Mutating an antibody Fv against an ARM repeat protein

The target was an ARM repeat superfamily protein from Pentapetalae, possibly a single domain of it.

Target sequence: MLDQRRMKIVEIGGAQELLNMLGSARDERTQKEALKALSALSKSDEAVKALHNGGAISVIKSTPDTFEDAEIGAYKSNLLKRFQDLRYDISS

Starting Fv, numbered sequentially along each chain: VH: QVQLVQSGAEVKKPGSSVKVSCKASGYTFTYGRFSWVRQAPGQGLEWIGGILTIFDVTNYNAKFQGRVTITVDKSTTTAYMELSSLRSEDTAVYFCARKGVKGLYFGLAVWGQGTTVTVSS VL: DIQMTQSPSSLSASVGDRVTITCKASQSIKPFLAWYQQKPGKAPKFLIYAASNLASGVPDRFSGSGSGTDFTLTISSLQPEDFATYFCQQVLNSVSTFGQGTKLEIK

All structures here were computed models, and the binding outcomes were predictions drawn from them, not measurements.

The first variant, heavy-chain Y31I+T58V, was computed to be strongly unfavorable against the starting design, which served as the reference. Heavy-chain Tyr31 had rested against the target's Lys8, Ile9 and Ile12, while heavy-chain Thr58 had hydrogen-bonded to target Arg29 and Glu33. The variant gave up an aromatic ring and the threonine hydroxyl together, and it could not be placed reliably on the target, so the cost of each mutation was unknown.

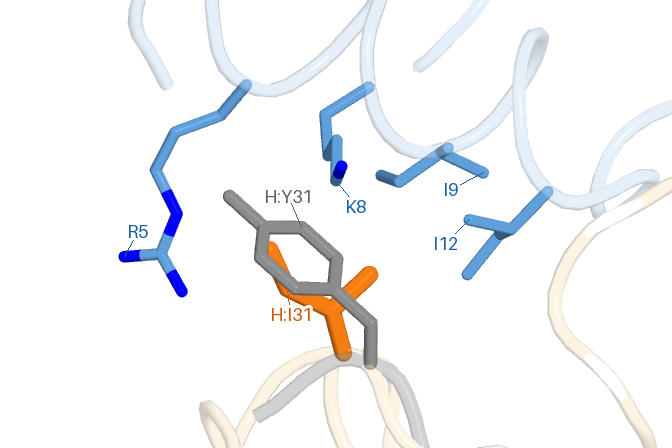
Heavy-chain Y31I, with the old side chain in gray, the new one in orange, and target Arg5, Lys8, Ile9 and Ile12 in blue. The close-ups each come from a single predicted structure, whose polar contacts are dashed; the text goes by what most predictions agree on, which may be fewer bonds.

With heavy-chain Y31D, predicted affinity fell. Aspartate only grazed target Ile12, and heavy-chain Arg33 lost its hydrogen bond to that residue's backbone. A short, charged side chain was probably a poor cover for a surface made largely of isoleucines, and no salt bridge to target Lys8 formed in compensation.

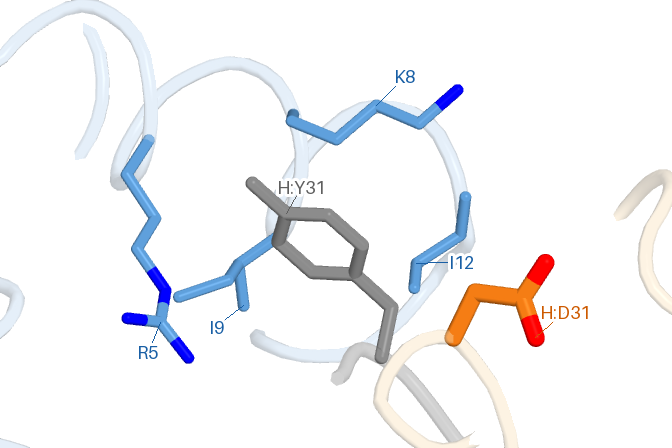
Heavy-chain Y31D with target Arg5, Lys8, Ile9 and Ile12.

Heavy-chain K99R left predicted affinity about the same and was not adopted. Lysine and arginine each formed a salt bridge with target Glu17, which suggested that either basic side chain could supply the charge at this CDR-H3 position.

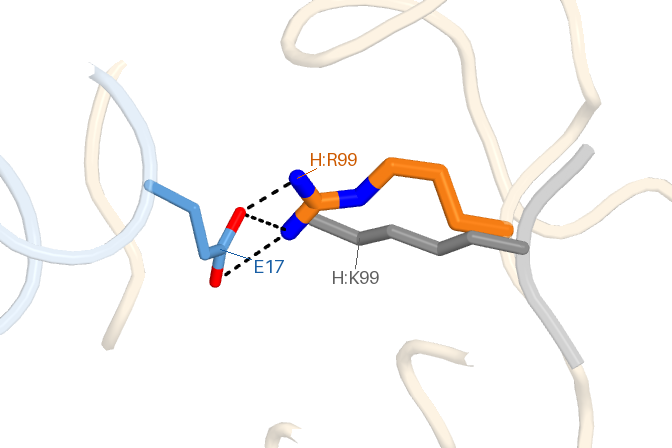
Heavy-chain K99R with target Glu17.

Predicted affinity fell sharply with heavy-chain F55D. In the reference, this CDR-H2 phenylalanine lay among the target's Met1, Ile9, Leu18 and Ala37, whereas the variant had no dependable bound model. Burying a carboxylate among such nonpolar groups would strip away its water without offering polar partners, a likely reason for the loss.

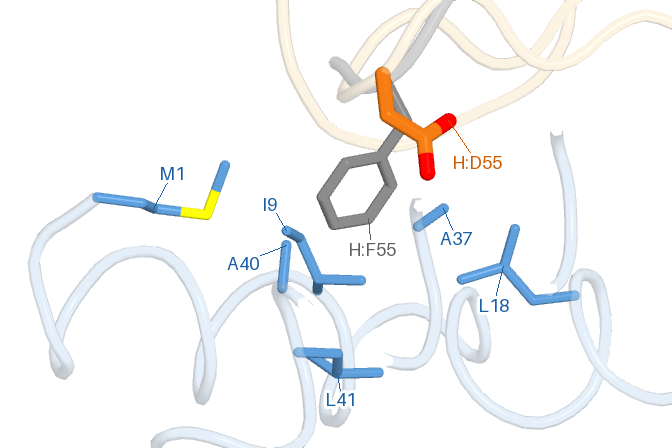
Heavy-chain F55D overlaid on the reference pose, with target Met1, Ile9, Leu18, Ala37, Ala40 and Leu41.

Heavy-chain I54F was computed to be favorable and became the reference. The phenylalanine kept the isoleucine's contacts with target Met1 and Ile9 and also reached Arg5. Nearby, heavy-chain Leu52 gained packing against target Glu17 and Met21. The larger ring probably covered more of the hydrophobic patch and may have helped seat the rest of CDR-H2.

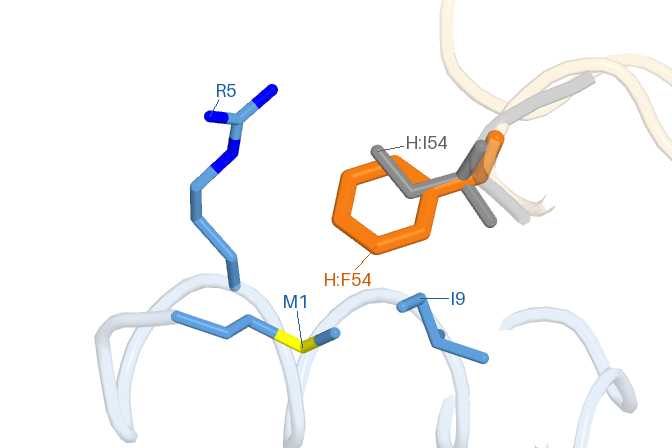
Heavy-chain I54F with target Met1, Arg5 and Ile9.

Heavy-chain F106P lowered predicted affinity. Neither residue made a lasting contact with the target, so contacts did not explain the result. Proline restricts the backbone, and putting it in place of a bulky ring may have changed the shape or support of CDR-H3.

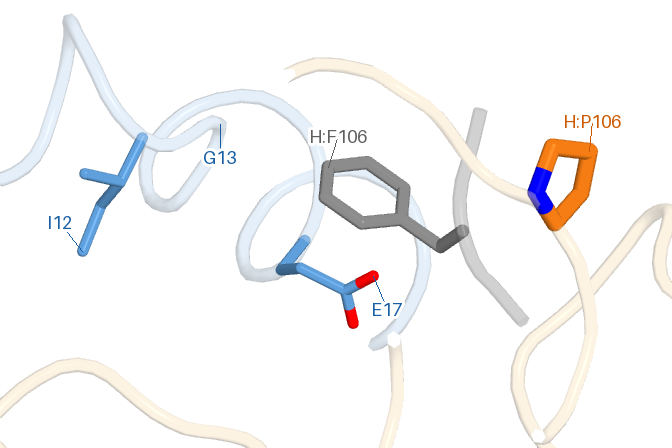
Heavy-chain F106P with target Ile12, Gly13 and Glu17.

The combination heavy-chain Y31Q + light-chain S94M was computed to be highly unfavorable. Glutamine still lay against target Lys8 and Ile12 but no longer against Ile9. Methionine preserved the serine's packing with target Met21 but lost its hydrogen bond to Ser24. In the heavy chain, Leu52 also parted from target Met21, Phe55 parted from target Met1, and Thr58 lost its backbone hydrogen bond to target Glu33. Either mutation could have contributed to this wider loosening.

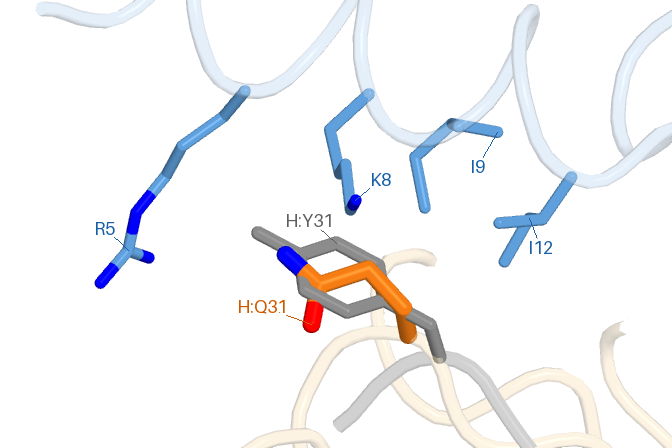
Heavy-chain Y31Q with target Arg5, Lys8, Ile9 and Ile12.

Light-chain S94V on its own brought a steep fall in predicted affinity. Valine contacted target Asn20 as well as Met21, but the hydrogen bond to Ser24 was gone. This CDR-L3 position appeared to need a small polar residue, and extra nonpolar contact from a branched side chain did not make up for losing one.

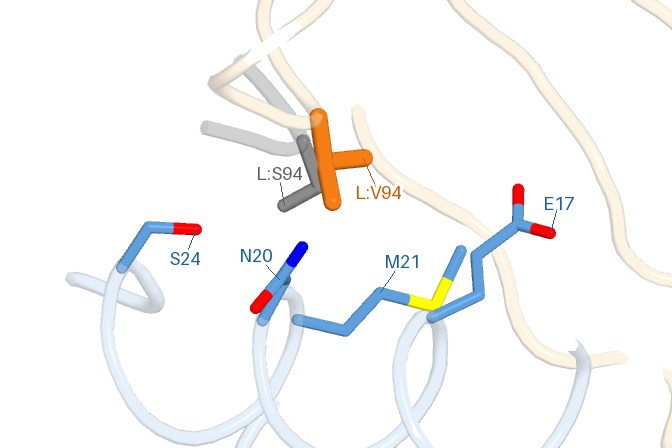
Light-chain S94V with target Glu17, Asn20, Met21 and Ser24.

Heavy-chain R33G was computed to be unfavorable. The CDR-H1 arginine had lain against target Glu17 and formed a salt bridge with it, while glycine made no persistent contact. Heavy-chain Asn59 picked up a contact with target Thr30, but this apparently did not offset the missing charge pair.

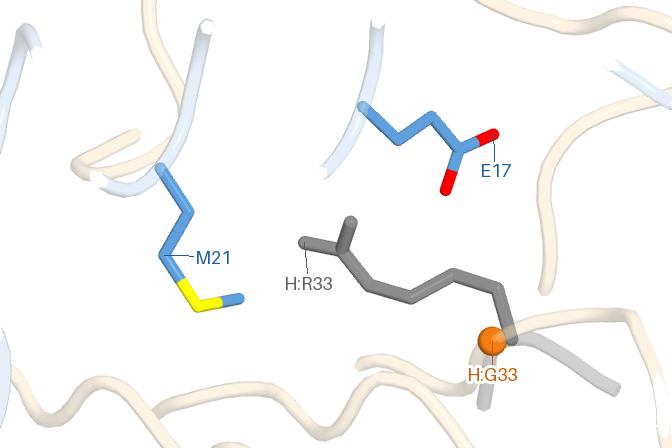
Heavy-chain R33G with target Glu17 and Met21.

For light-chain L92V+S94D, predicted affinity fell by a wide margin. The backbone of light-chain Leu92 had hydrogen-bonded to target Asn20, which the valine merely brushed. The aspartate stayed against target Met21, lost the bond to Ser24, and brought a negative charge close to Glu17. Repulsion and lost hydrogen bonds were both plausible causes, though the mutations could not be judged separately.

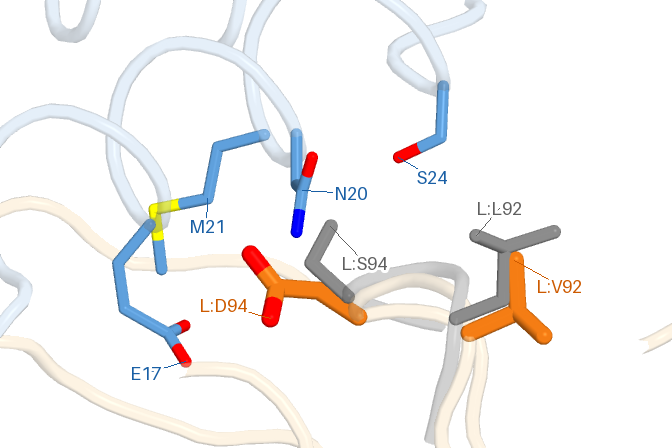
Light-chain L92V+S94D with target Glu17, Asn20, Met21 and Ser24.

Heavy-chain F55S + light-chain S94T was computed to be very unfavorable, and no trustworthy complex emerged. Serine removed the ring that had lain among target Met1, Ile9, Leu18 and Ala37. Threonine kept a hydroxyl at the position that had bonded to target Ser24, but added a branch. The earlier F55D result made the missing ring a reasonable suspect, without showing that the threonine was harmless.

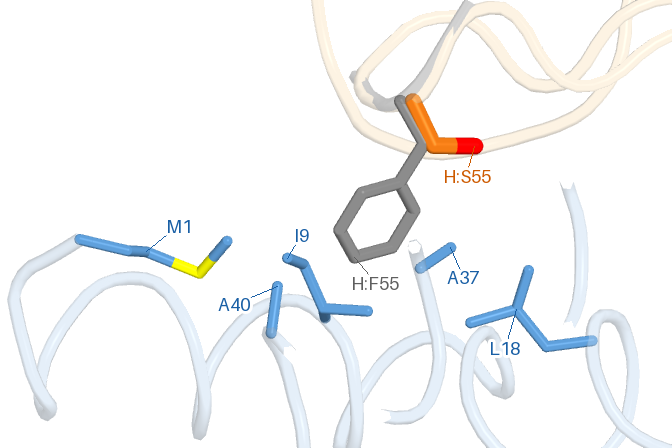
Heavy-chain F55S overlaid on the reference pose, with target Met1, Ile9, Leu18, Ala37 and Ala40.

Heavy-chain V57T caused a large fall in predicted affinity. This CDR-H2 valine had sat against target Met21 and Glu33, and the variant's binding position was too uncertain to interpret. Threonine has nearly the shape of valine, with a hydroxyl in place of one methyl group, so the result pointed to a need for nonpolar character here.

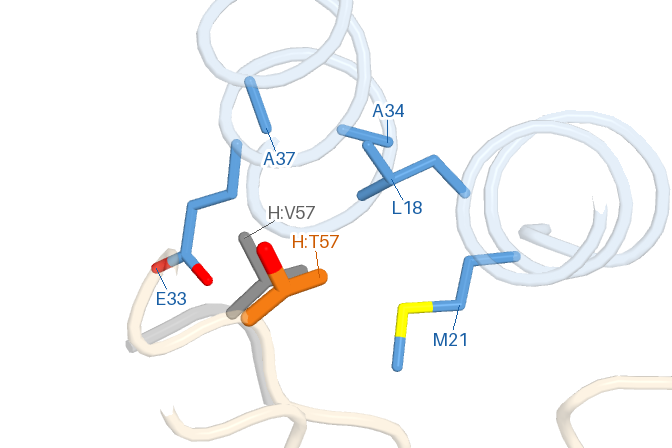
Heavy-chain V57T overlaid on the reference pose, with target Leu18, Met21, Glu33, Ala34 and Ala37.

At the same position, heavy-chain V57I was computed to be strongly unfavorable. Isoleucine still contacted target Met21 and Glu33, but the adjacent heavy-chain Thr58 lost its backbone hydrogen bond to Glu33. Heavy-chain Arg33 and Phe55 also lost packing against target Glu17 and Met1, respectively. The space seemed so closely fitted to valine that one extra carbon disturbed the surrounding interface.

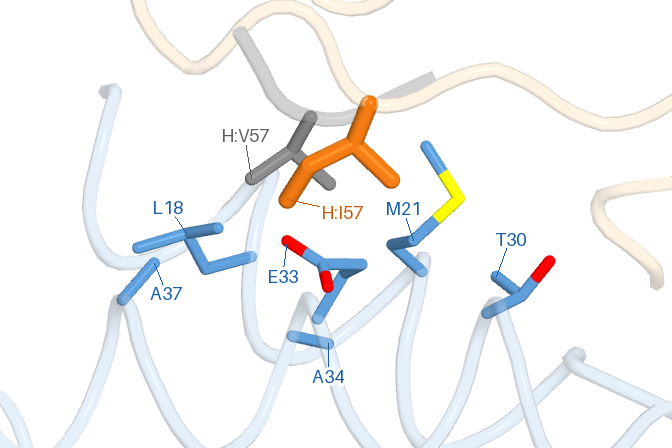
Heavy-chain V57I with target Leu18, Met21, Thr30, Glu33, Ala34 and Ala37.

With heavy-chain F55I, predicted affinity fell steeply. The variant had no reliable placement to compare with the phenylalanine's contacts to target Met1, Ile9, Leu18 and Ala37. Because isoleucine is also hydrophobic, the site probably depended on the size and flat shape of the ring as well as its nonpolar surface.

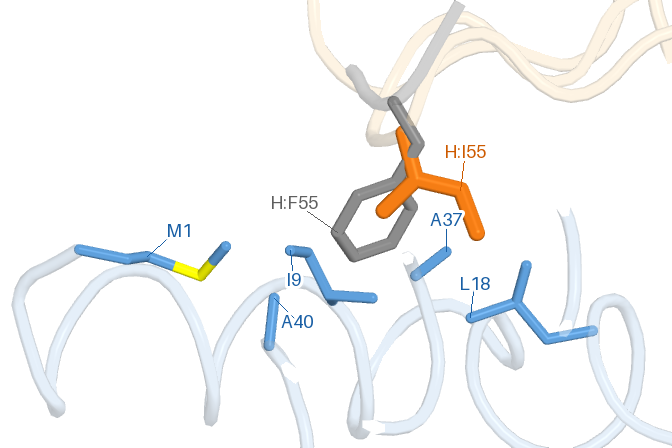
Heavy-chain F55I overlaid on the reference pose, with target Met1, Ile9, Leu18, Ala37 and Ala40.

Light-chain N93T+V95L raised predicted affinity, and both mutations joined heavy-chain I54F in the reference. Asparagine had packed against target Ser24, whereas threonine only skimmed Asn20 and Ser24. Leucine kept the valine's faint contact with target Ser24 and added another with Arg26. The firmer gains lay in the heavy chain, where Phe54 reached target Leu18 and Phe55 reached target Leu41. The CDR-L3 changes may have adjusted how the whole Fv sat, but their own contacts explained little, and neither could be credited alone.

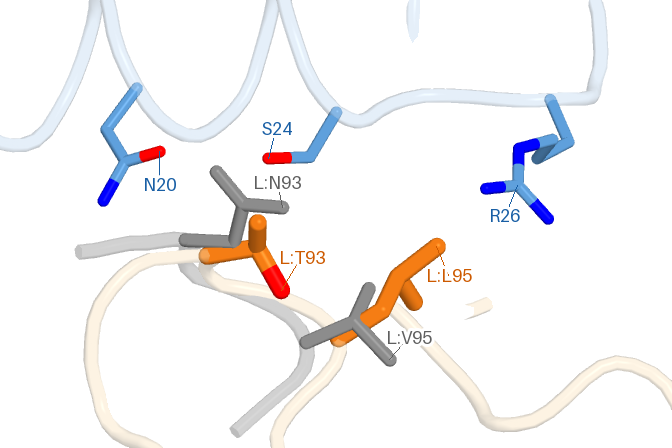
Light-chain N93T+V95L with target Asn20, Ser24 and Arg26.

Heavy-chain T30Q was computed to be favorable and was carried into the reference. Both threonine and glutamine made only glancing contact with target Arg5. A longer polar side chain may have suited this edge of CDR-H1, but the contacts showed no clear reason for the gain.

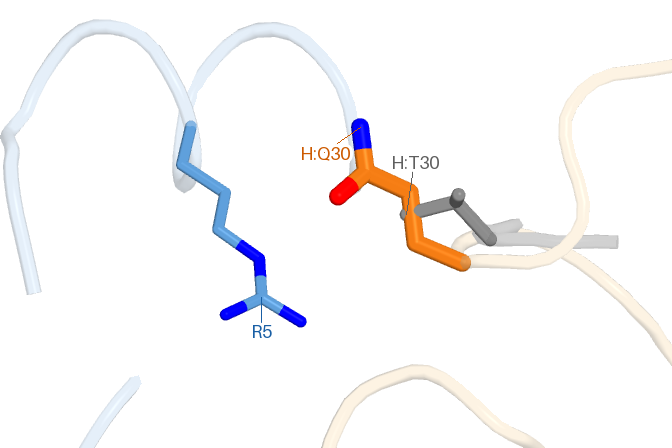
Heavy-chain T30Q with target Arg5.

Heavy-chain K99R+G103W lowered predicted affinity greatly. Arginine maintained the salt bridge to target Glu17. The glycine had lightly touched that same glutamate, whereas tryptophan grazed target Ile12, and the neighboring heavy-chain Leu104 lost contact with target Asn20. Since K99R alone had been neutral in an earlier reference, the tryptophan was the likelier cause, perhaps because CDR-H3 needed the small size or flexibility of glycine.

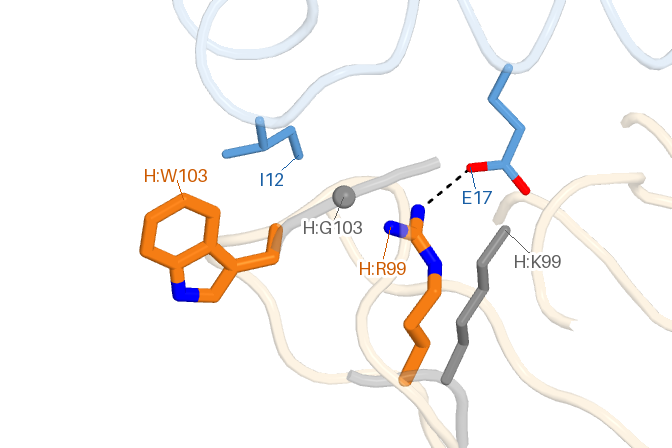
Heavy-chain K99R+G103W with target Ile12 and Glu17.

Heavy-chain R33L+F55Y was computed to be unfavorable. Leucine still lay against target Glu17 but lacked the arginine's salt bridge and its hydrogen bond to the Ile12 backbone. Tyrosine held on to target Ile9, Ala37 and Ala40 while losing Met1, Leu18 and Leu41. Elsewhere in the heavy chain, Tyr31 gained target Arg5, Tyr105 hydrogen-bonded to target Gln16, Leu52 traded target Glu17 and Met21 for Leu18, and Phe54 lost target Gly14. Removing the arginine had already been unfavorable in R33G, so the tyrosine's own effect remained uncertain.

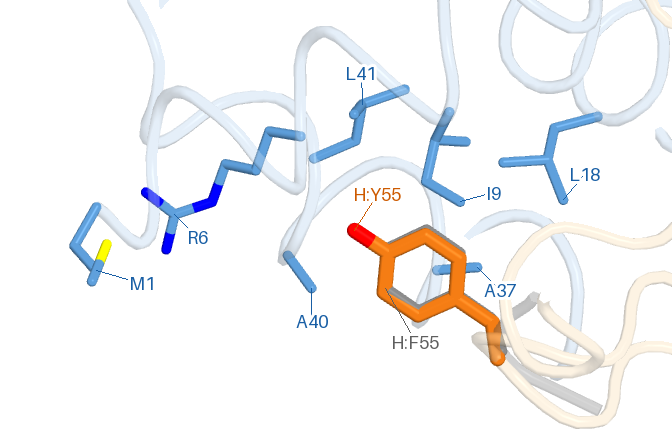
Heavy-chain F55Y with target Met1, Arg6, Ile9, Leu18, Ala37, Ala40 and Leu41.

The best design overall carried heavy-chain T30Q+I54F and light-chain N93T+V95L. Its predicted affinity was far above that of the starting design, and its interface was modeled with confidence.

Final sequence: VH: QVQLVQSGAEVKKPGSSVKVSCKASGYTFQYGRFSWVRQAPGQGLEWIGGILTFFDVTNYNAKFQGRVTITVDKSTTTAYMELSSLRSEDTAVYFCARKGVKGLYFGLAVWGQGTTVTVSS VL: DIQMTQSPSSLSASVGDRVTITCKASQSIKPFLAWYQQKPGKAPKFLIYAASNLASGVPDRFSGSGSGTDFTLTISSLQPEDFATYFCQQVLTSLSTFGQGTKLEIK

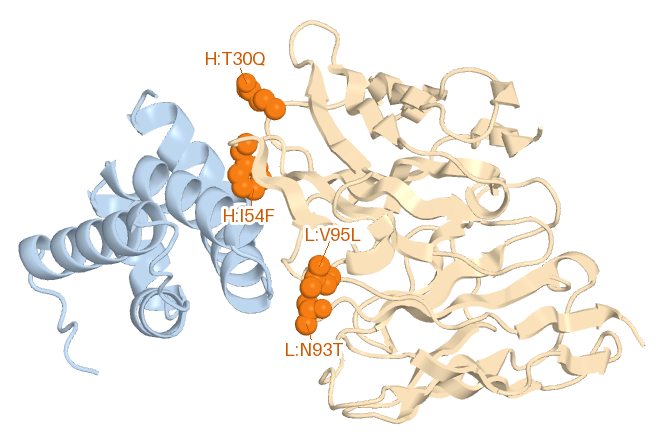
The whole final complex, with the target in pale blue, the binder in pale orange, and the side chains that differ from the start as orange spheres.

Taken together, the predictions favored aromatic side chains on the target's hydrophobic helical surface around Ile9, Leu18 and Ala37. Phenylalanine was preferred to isoleucine at both heavy-chain 54 and 55, and aspartate at 55 was strongly disfavored. Heavy-chain Tyr31 covered the adjoining target Lys8, Ile9 and Ile12 better than aspartate did. Heavy-chain 57 called for valine, tolerating neither the polarity of threonine nor the bulk of isoleucine.

Around that core, the predictions favored positive charges facing target Glu17, from heavy-chain Arg33 and a lysine or arginine at heavy-chain 99. They also favored the small, polar light-chain Ser94 beside target Ser24. The best design retained hydrogen bonds from heavy-chain Thr58 to target Arg29 and Glu33 and from the light-chain Leu92 backbone to target Asn20, although neither position was tested alone. Changes to avoid included valine at light-chain 94 and proline at heavy-chain 106, and probably an acidic residue near target Glu17 or a bulky one at heavy-chain 103. Beyond the added ring at heavy-chain 54, the predicted gains came from the rim of the interface, with glutamine at heavy-chain 30 and the pairing of threonine and leucine at light-chain 93 and 95.